# A minibinder against a YadA-like membrane anchor domain

The target was a Burkholderiaceae protein containing the YadA-like C-terminal membrane anchor domain of trimeric autotransporter adhesins.

Target sequence: MSQLSQAVYAAVGDLPAGTTARQYTDEQIGMVRQGISQVARGAYSGIAAATALTMIPDVDQGKSIAIGIGSATYKGYQAVALGASARISHNLKAKMGVGYSSEGTTVGMGASYQW

Starting minibinder, 91 residues: DEEKASPVQLQYDGFKNREEVVEAAKEIAEKIKEVLVEGGFPPEEVEEVIDEAADEAIEAAEENDGDHMEAFIEVFLILIAAIKELVEENQ

Predicted structure:
């Protein structure tokens, strides 16, 4: 219904001196720009968060826990990540992390086996 | 030139007593503050929120009835929550 209502307003474009049609067009362009900005904020923030998560270190030989903190910026959007990696056994390591940005949270986890 | 924060890491060889967990909480909190300030968060708010979270984490570690690793996991979760709060409040 909201899409139909908007189409009706555009089609009706009742234009005393053409001013209303211009106002409606300017409003629609503004709405499109806002939508594009929201998508861009989400995408750039997610990329920043994923990049920050890549900074989480692996646990070193002879250690059992590593903590990593990192930040990243992508196209002006910032994210911060905190993560940990742990040696579960001599051959098995696990890792997890959380990245925060203005547009959301990213979580990652993984494991590796080596011999 | 825009300066990007370098990754900061801390490595531990287990925890032999609860005091080591408490010291880890302090070290992690200080590094979190460093990264957040370099990332452009307001230094006054960073210090306030992270220091309070560190105090909470230390108390939780000292009161944790589990082993030292369980106490450390609780510290880690408290500090994560503080970072989340800071990021959400500074959108």
């Amino acid at each position: 219904m909201s899409q139909l209502s908007q189409a009706v307003y555009a089609a009706v474009g009742d234009l005393p001196a053409g001013t209303t049609a211009r106002q409606y067009t300017d409003e629609q362009i503004g709405m499109v720009r806002q939508g594009i900005s929201q998508v861009a904020r989400g995408a750039y923030s997610g990329i920043a968060a994923a990049t920050a998560l890549t900074m989480i270190p692996d646990v070193d030989q002879g250690k059992s826990i590593a903590i990593g903190i990192g930040s990243a910026t992508y196209k002006g959007y910032q994210a911060v990540a905190l993560g940990a990696s742990a040696r579960i056994s001599h051959n098995l390591k696990a890792k997890m992390g959380v990245g925060y940005s203005s547009e959301g949270t990213t979580v990652g986890m993984g494991a590796s086996y080596q011999w | 030139d825009e300066e990007k924060a370098s990754p900061v890491q801390l490595q531990y060889d287990g925890f032999k007593n609860r005091e080591e967990v408490v010291e880890a909480a302090k070290e992690i909190a200080e590094k979190i503050k460093e990264v957040l300030v370099e990332g452009g968060f307001p230094p006054e708010e960073v210090e306030e929120v992270i220091d309070e979270a560190a105090d909470e984490a230390i108390e939780a570690a000292e009161e944790n009835d589990g082993d030292h690793m369980e106490a450390f996991i609780e510290v880690f979760l408290i500090l994560i929550a503080a970072i989340k709060e800071l990021v959400e409040e500074n959108q």

The site was a β-sheet with an exposed edge and a largely hydrophobic face. The binder's strand ran along that edge, its V8, L10 and Y12 making backbone hydrogen bonds with the target strand from I69 back to S64. The binder's first and third helices covered the face, including target I65, I67, I69, V80, L82 and Y100.

Binding was never measured, and all structures and outcomes described here are computed predictions. Each variant was made from the best design so far and compared with it, and only improvements were carried forward.

## The N-terminus and the paired strand

E2R was predicted to be harmless, with no gain either. Glutamate and arginine both only grazed target T73 from the binder's N-terminal loop, so reversing the charge probably had little to act on. The starting design stayed in place.

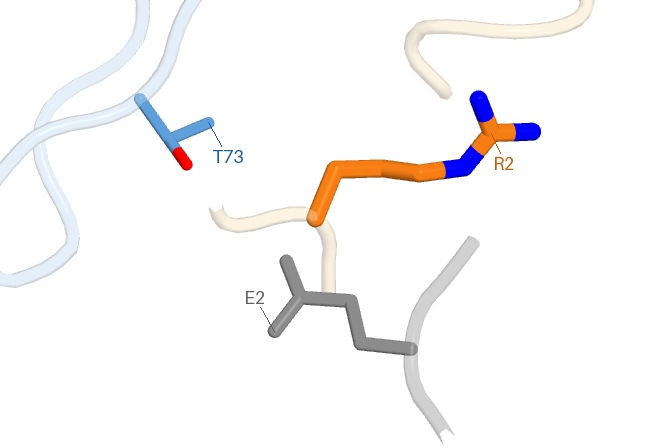
E2R near target T73, with the old binder laid onto the new pose; in close-ups the old side chain is gray, the new one orange and target residues blue. The close-ups each come from a single predicted structure, whose polar contacts are dashed; the text counts only contacts that most of the models share.

For L10E/I32A, the predicted effect was negative. Binder L10 had paired with the backbone of target I67, while I32 in the first helix had rested against target I69. The variant could not be placed reliably, so its contacts are unknown. Adding a charge and removing bulk beside a hydrophobic face could both be costly, but their effects were not separated.

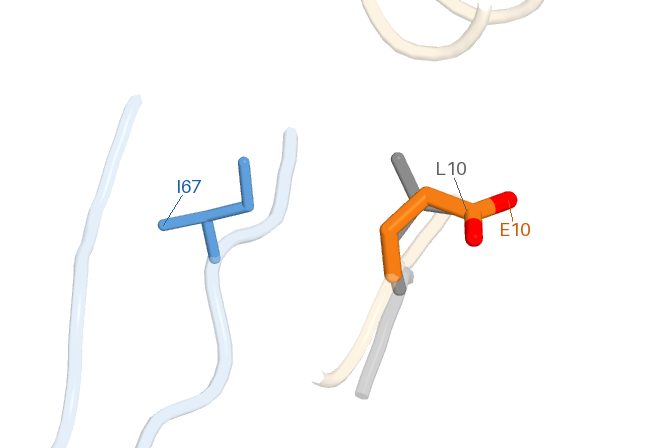
The L10E substitution, shown with target I67.

S6Y was predicted to be advantageous and was carried forward. The serine, in the binder's strand, had made no consistent contact, whereas the tyrosine paired through its backbone with target S71. Elsewhere, binder E2 gained a backbone hydrogen bond with target K75, and binder V35 and I80 reached target S71 and V98, respectively. Tyrosine favors β-structure, so it may have helped the pairing extend toward the binder's N-terminus.

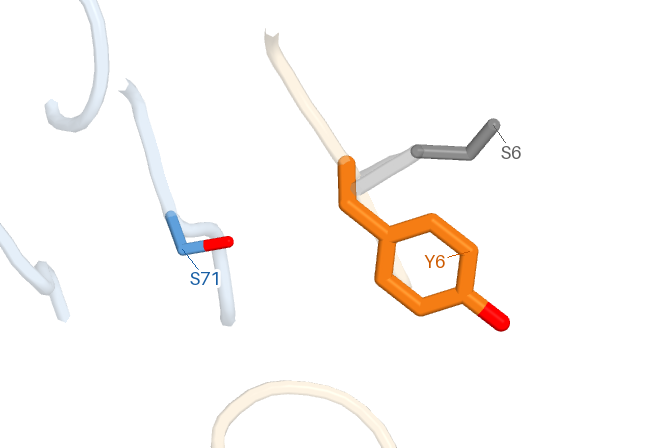
The S6Y substitution beside target S71.

D13L, in the loop just after the strand, was predicted to be harmful. Leucine kept the aspartate's contact with target K63 and added a hydrogen bond from its backbone to target S64, but binder Y12 and G14 each lost such a bond to S64. Aspartate suits tight turns, and leucine may have reshaped this one at its neighbors' expense.

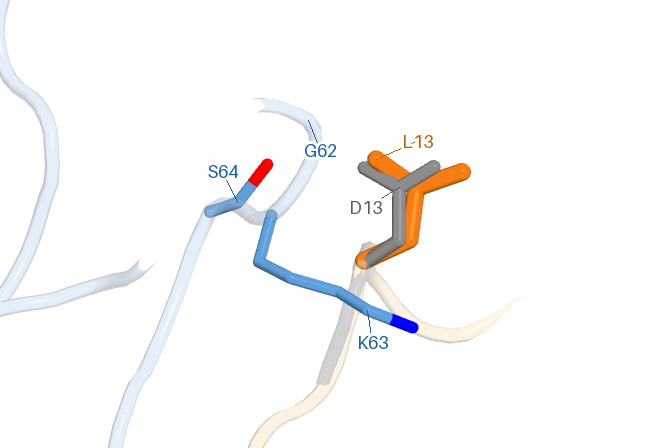
D13L with target G62, K63 and S64.

E2N made no appreciable difference to the prediction and was not kept. Asparagine preserved the backbone pairing with target K75, an interaction that does not directly involve the side chain.

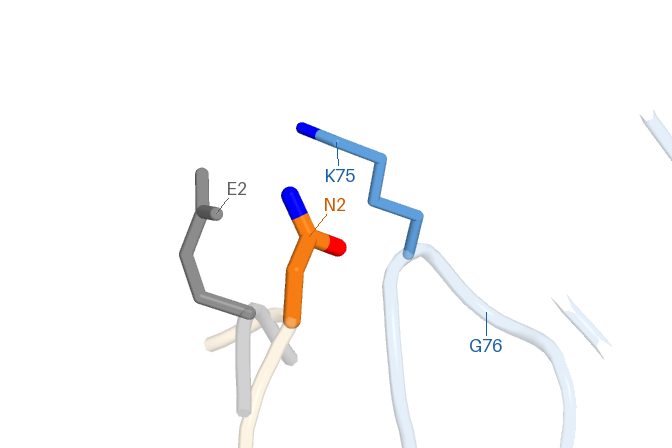
E2N alongside target K75 and G76.

The predicted effect of E3L/F41Y was positive, and both substitutions entered the best design so far. In the binder's strand, E3 had lain against target Y74, and leucine touched T51 as well. In the loop after the first helix, tyrosine kept the contact of F41 with target V80 and added Q78. Leucine plausibly suited the aromatic ring and threonine methyl, and a hydroxyl the glutamine amide, but neither substitution was tested alone.

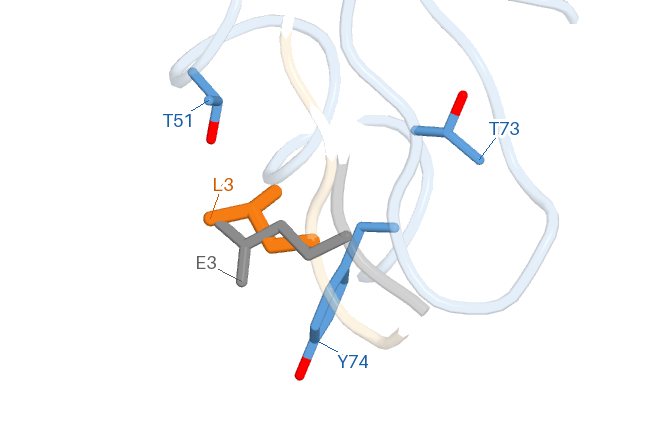
E3L with target T51, T73 and Y74.

Q9P was predicted to be severely damaging. Proline met target P57 just as glutamine had, though binder Y12 lost a hydrogen bond from its backbone to target S64. Position 9 lay between binder V8 and L10, both paired with the target. Proline lacks an amide hydrogen and restricts the backbone, so it probably distorted the middle of the strand.

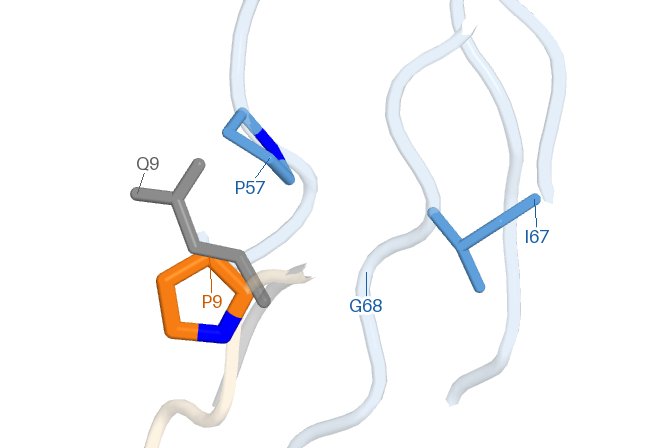
Q9P with target P57, I67 and G68.

Y12F was predicted to be tolerated, without an advantage, so tyrosine stayed. Either ring lay against target I67, and the backbone bonds to target S64 and I65 persisted. Far away, binder Q91 gained a hydrogen bond to the backbone of target S102. The tyrosine hydroxyl appeared dispensable.

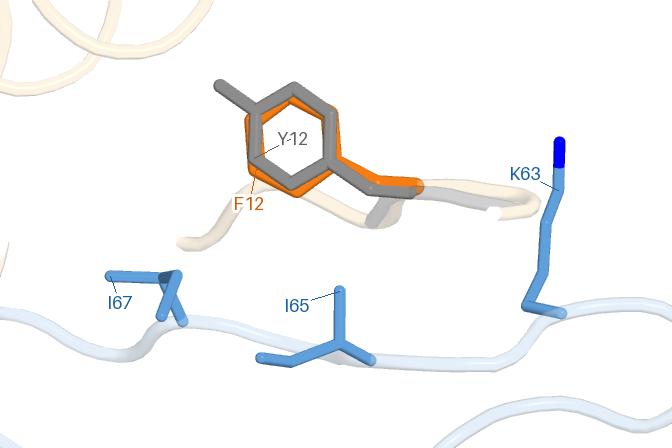
Y12F among target K63, I65 and I67.

## The third helix and the target loop around D60

I80A was predicted to be helpful and was adopted. From the binder's third helix, isoleucine had contacted target L82, V98 and Y100, whereas alanine only brushed L82 and Y100. The contacts do not explain the gain. Alanine's preference for helices, or relief of crowding against the sheet, might have contributed.

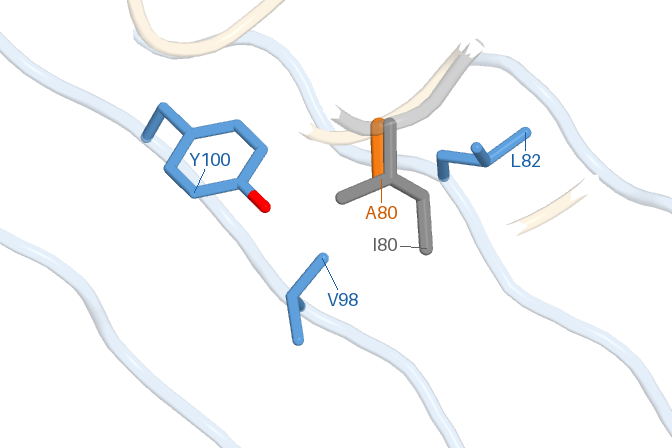
I80A facing target L82, V98 and Y100.

One helical turn along, K84R was neutral in the prediction and was set aside. Arginine leaned on target Y100 as lysine had, consistent with either long, positively charged side chain being able to lie against an aromatic ring.

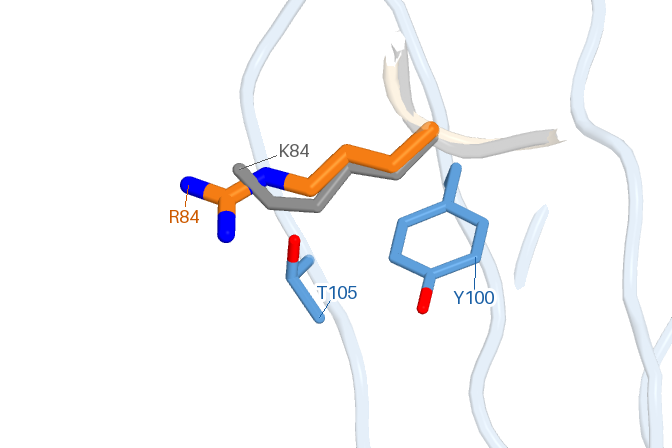
K84R with target Y100 and T105.

Q11R/Q91L had a strongly negative predicted effect. From the binder's strand, Q11 had hydrogen-bonded to the backbone of target D58 and D60. Arginine lost those bonds, although it kept contact with target D60, K63 and A66, reached P57 and formed a salt bridge with D60. At the binder's C-terminus, leucine touched target S102 just as glutamine had, while elsewhere binder I28 lost contact with target I67. The lost hydrogen bonds make position 11 the likelier cause, but the paired substitutions leave that unproven.

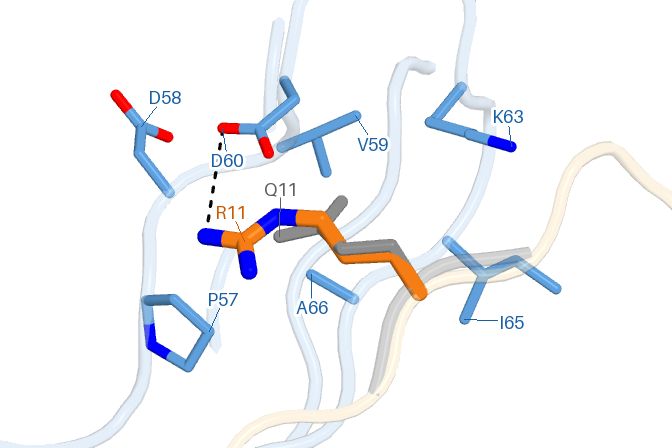
Q11R with the target's P57 to D60 loop, K63, I65 and A66.

## The N-terminal half of the strand

E2N, tried on this newer background, was predicted to be harmless but brought no improvement. Here glutamate only skimmed target T73, Y74 and K75, and asparagine skimmed T73 alone. Binder Q11 picked up a contact with target V59, to no evident benefit.

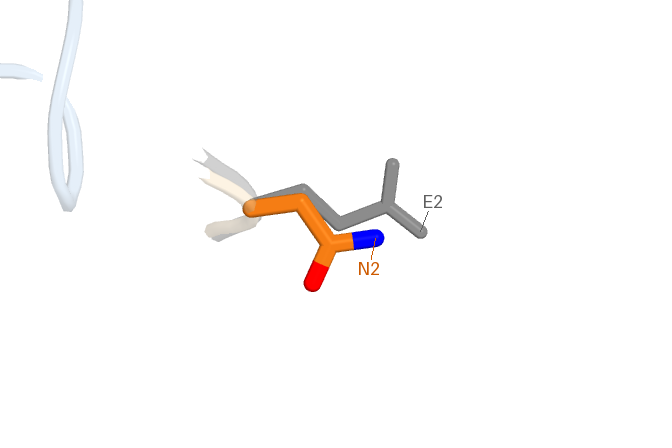
The E2N substitution, with no target residue close enough to be drawn.

P7G was predicted to be advantageous, and the variant became the best design so far. Proline had sat against target M55, while glycine made only glancing contact with M55, I69 and G70. Binder Q11 gained target V59, and binder Y12 lost its contact with target I67. Since the V59 contact had also appeared in the preceding neutral variant, a likelier explanation is that removing proline let the strand settle along the target's edge.

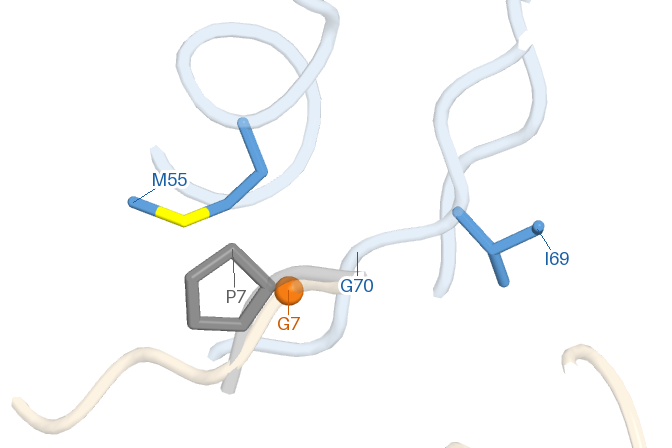
P7G near target M55, I69 and G70.

K4L left the prediction essentially unchanged and was not retained. Both residues paired through the backbone with target T73. Binder E2 lost its backbone bond and salt bridge with target K75, and binder Y12 lost a hydrogen bond to target S64, while binder F76 gained contact with target A84. These shifts either balanced out or mattered little.

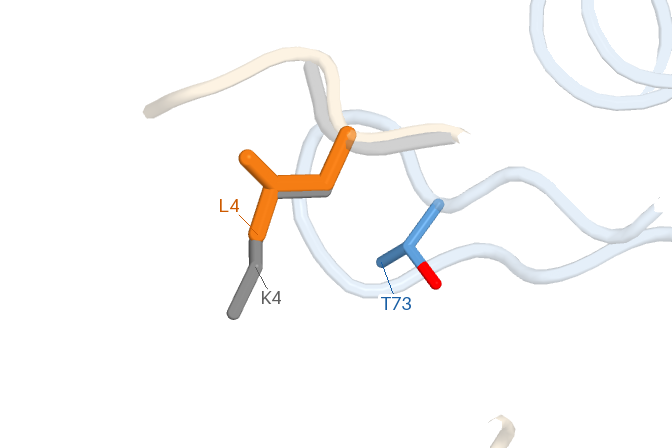
K4L beside target T73.

E2N, now in the design containing G7, was predicted to be tolerated, again without benefit. This time glutamate had contacted target Y74 and held K75 through both backbone pairing and a salt bridge, whereas asparagine merely grazed T73 and Y74. Glutamate stayed, but its attractive-looking interactions apparently contributed little.

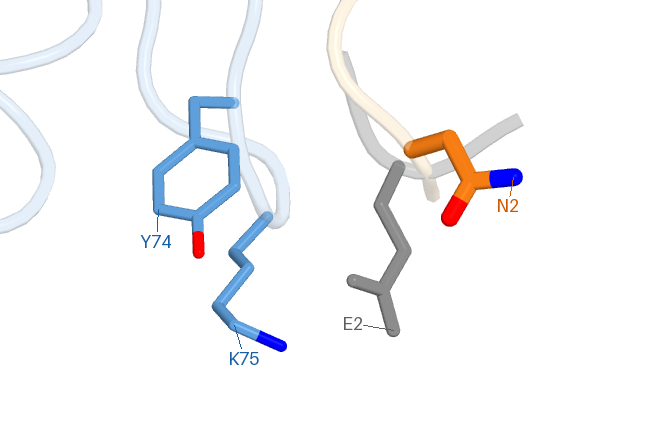
E2N with target Y74 and K75.

## The helices over the sheet face

K84V was predicted to be damaging. Valine still touched target Y100, and binder D13 gained contact with target K63. However, binder E2 lost its pairing with target K75, binder Y41 its hydrogen bond to target Q78, and binder F76 its contact with target M96. Short, β-branched valine suits a helix less well than lysine or arginine, and it may have shifted how the binder sat on the sheet.

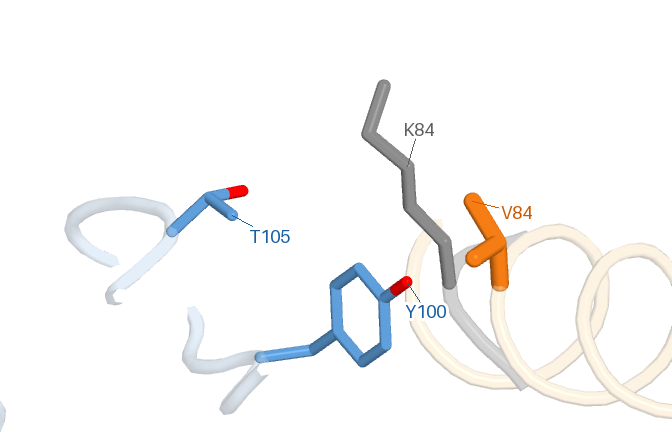
K84V with target Y100 and T105.

For L36M/K84R, the predicted effect was negligible, and neither substitution was kept. Methionine took over the leucine's contact with target V80 from the first helix, arginine stayed against target Y100, and binder Y12 regained target I67. Both substitutions preserved the character of the side chain, which probably explains the tolerance.

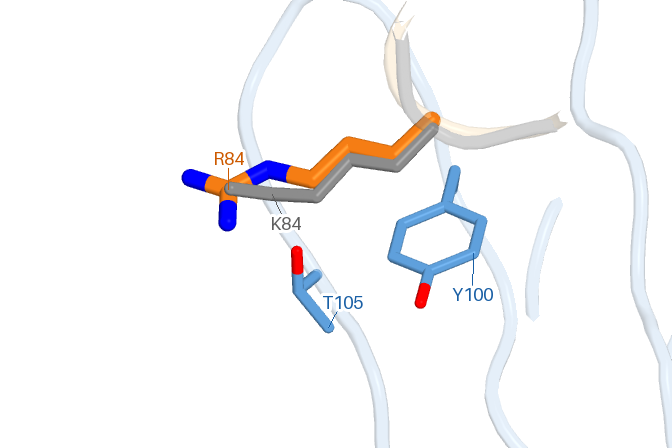
K84R in the L36M/K84R variant, with target Y100 and T105.

## The whole interface

The best design overall carried E3L/S6Y/P7G/F41Y/I80A. It was predicted to be far better than the starting design, and its interface was modelled with confidence.

Final sequence: DELKAYGVQLQYDGFKNREEVVEAAKEIAEKIKEVLVEGGYPPEEVEEVIDEAADEAIEAAEENDGDHMEAFIEVFLILAAAIKELVEENQ

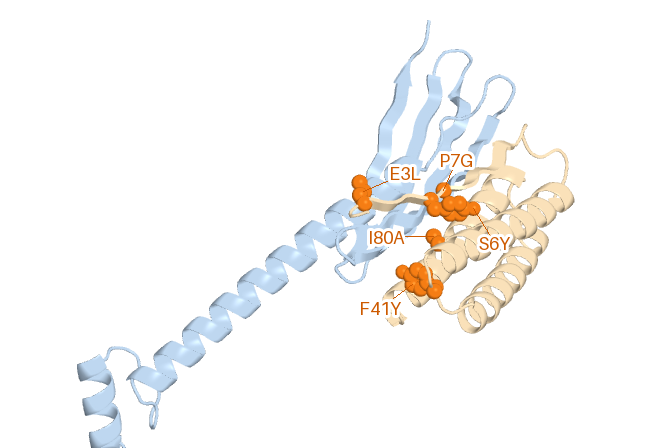
The final complex, with the target pale blue, the binder pale orange and side chains that differ from the start as orange spheres.

Above all, the predictions favor a long binder strand paired with the target's sheet edge. Binder positions 4, 6, 8, 10 and 12 supplied that pairing, from target T73 back to S64. Strand-friendly tyrosine was preferred over serine at 6 and glycine over proline at 7, while either tyrosine or phenylalanine served at 12. Aspartate was better than leucine in the loop at 13. Glutamine at 11, which reached the backbone of target D58 and D60, looks worth preserving.

Over the sheet face, the favored design offered hydrophobic side chains: binder I28, I32, V35, F72 and F76 around target I67 and I69, and binder L36, I83 and V87 around target V80, L82 and Y100. Binder L3 and Y41 were favored as a pair, meeting target Y74 and Q78. Small alanine was preferred to isoleucine at binder position 80, and a long lysine or arginine to valine at 84.

The predictions argue against proline within the paired strand and, less certainly because the substitutions came in pairs, against a charge at binder position 10, lost bulk at 32 or arginine at 11. They give little reason to pursue a salt bridge at position 2. What they favor is continuous backbone pairing along the target's edge, backed by a hydrophobic surface that fits its face.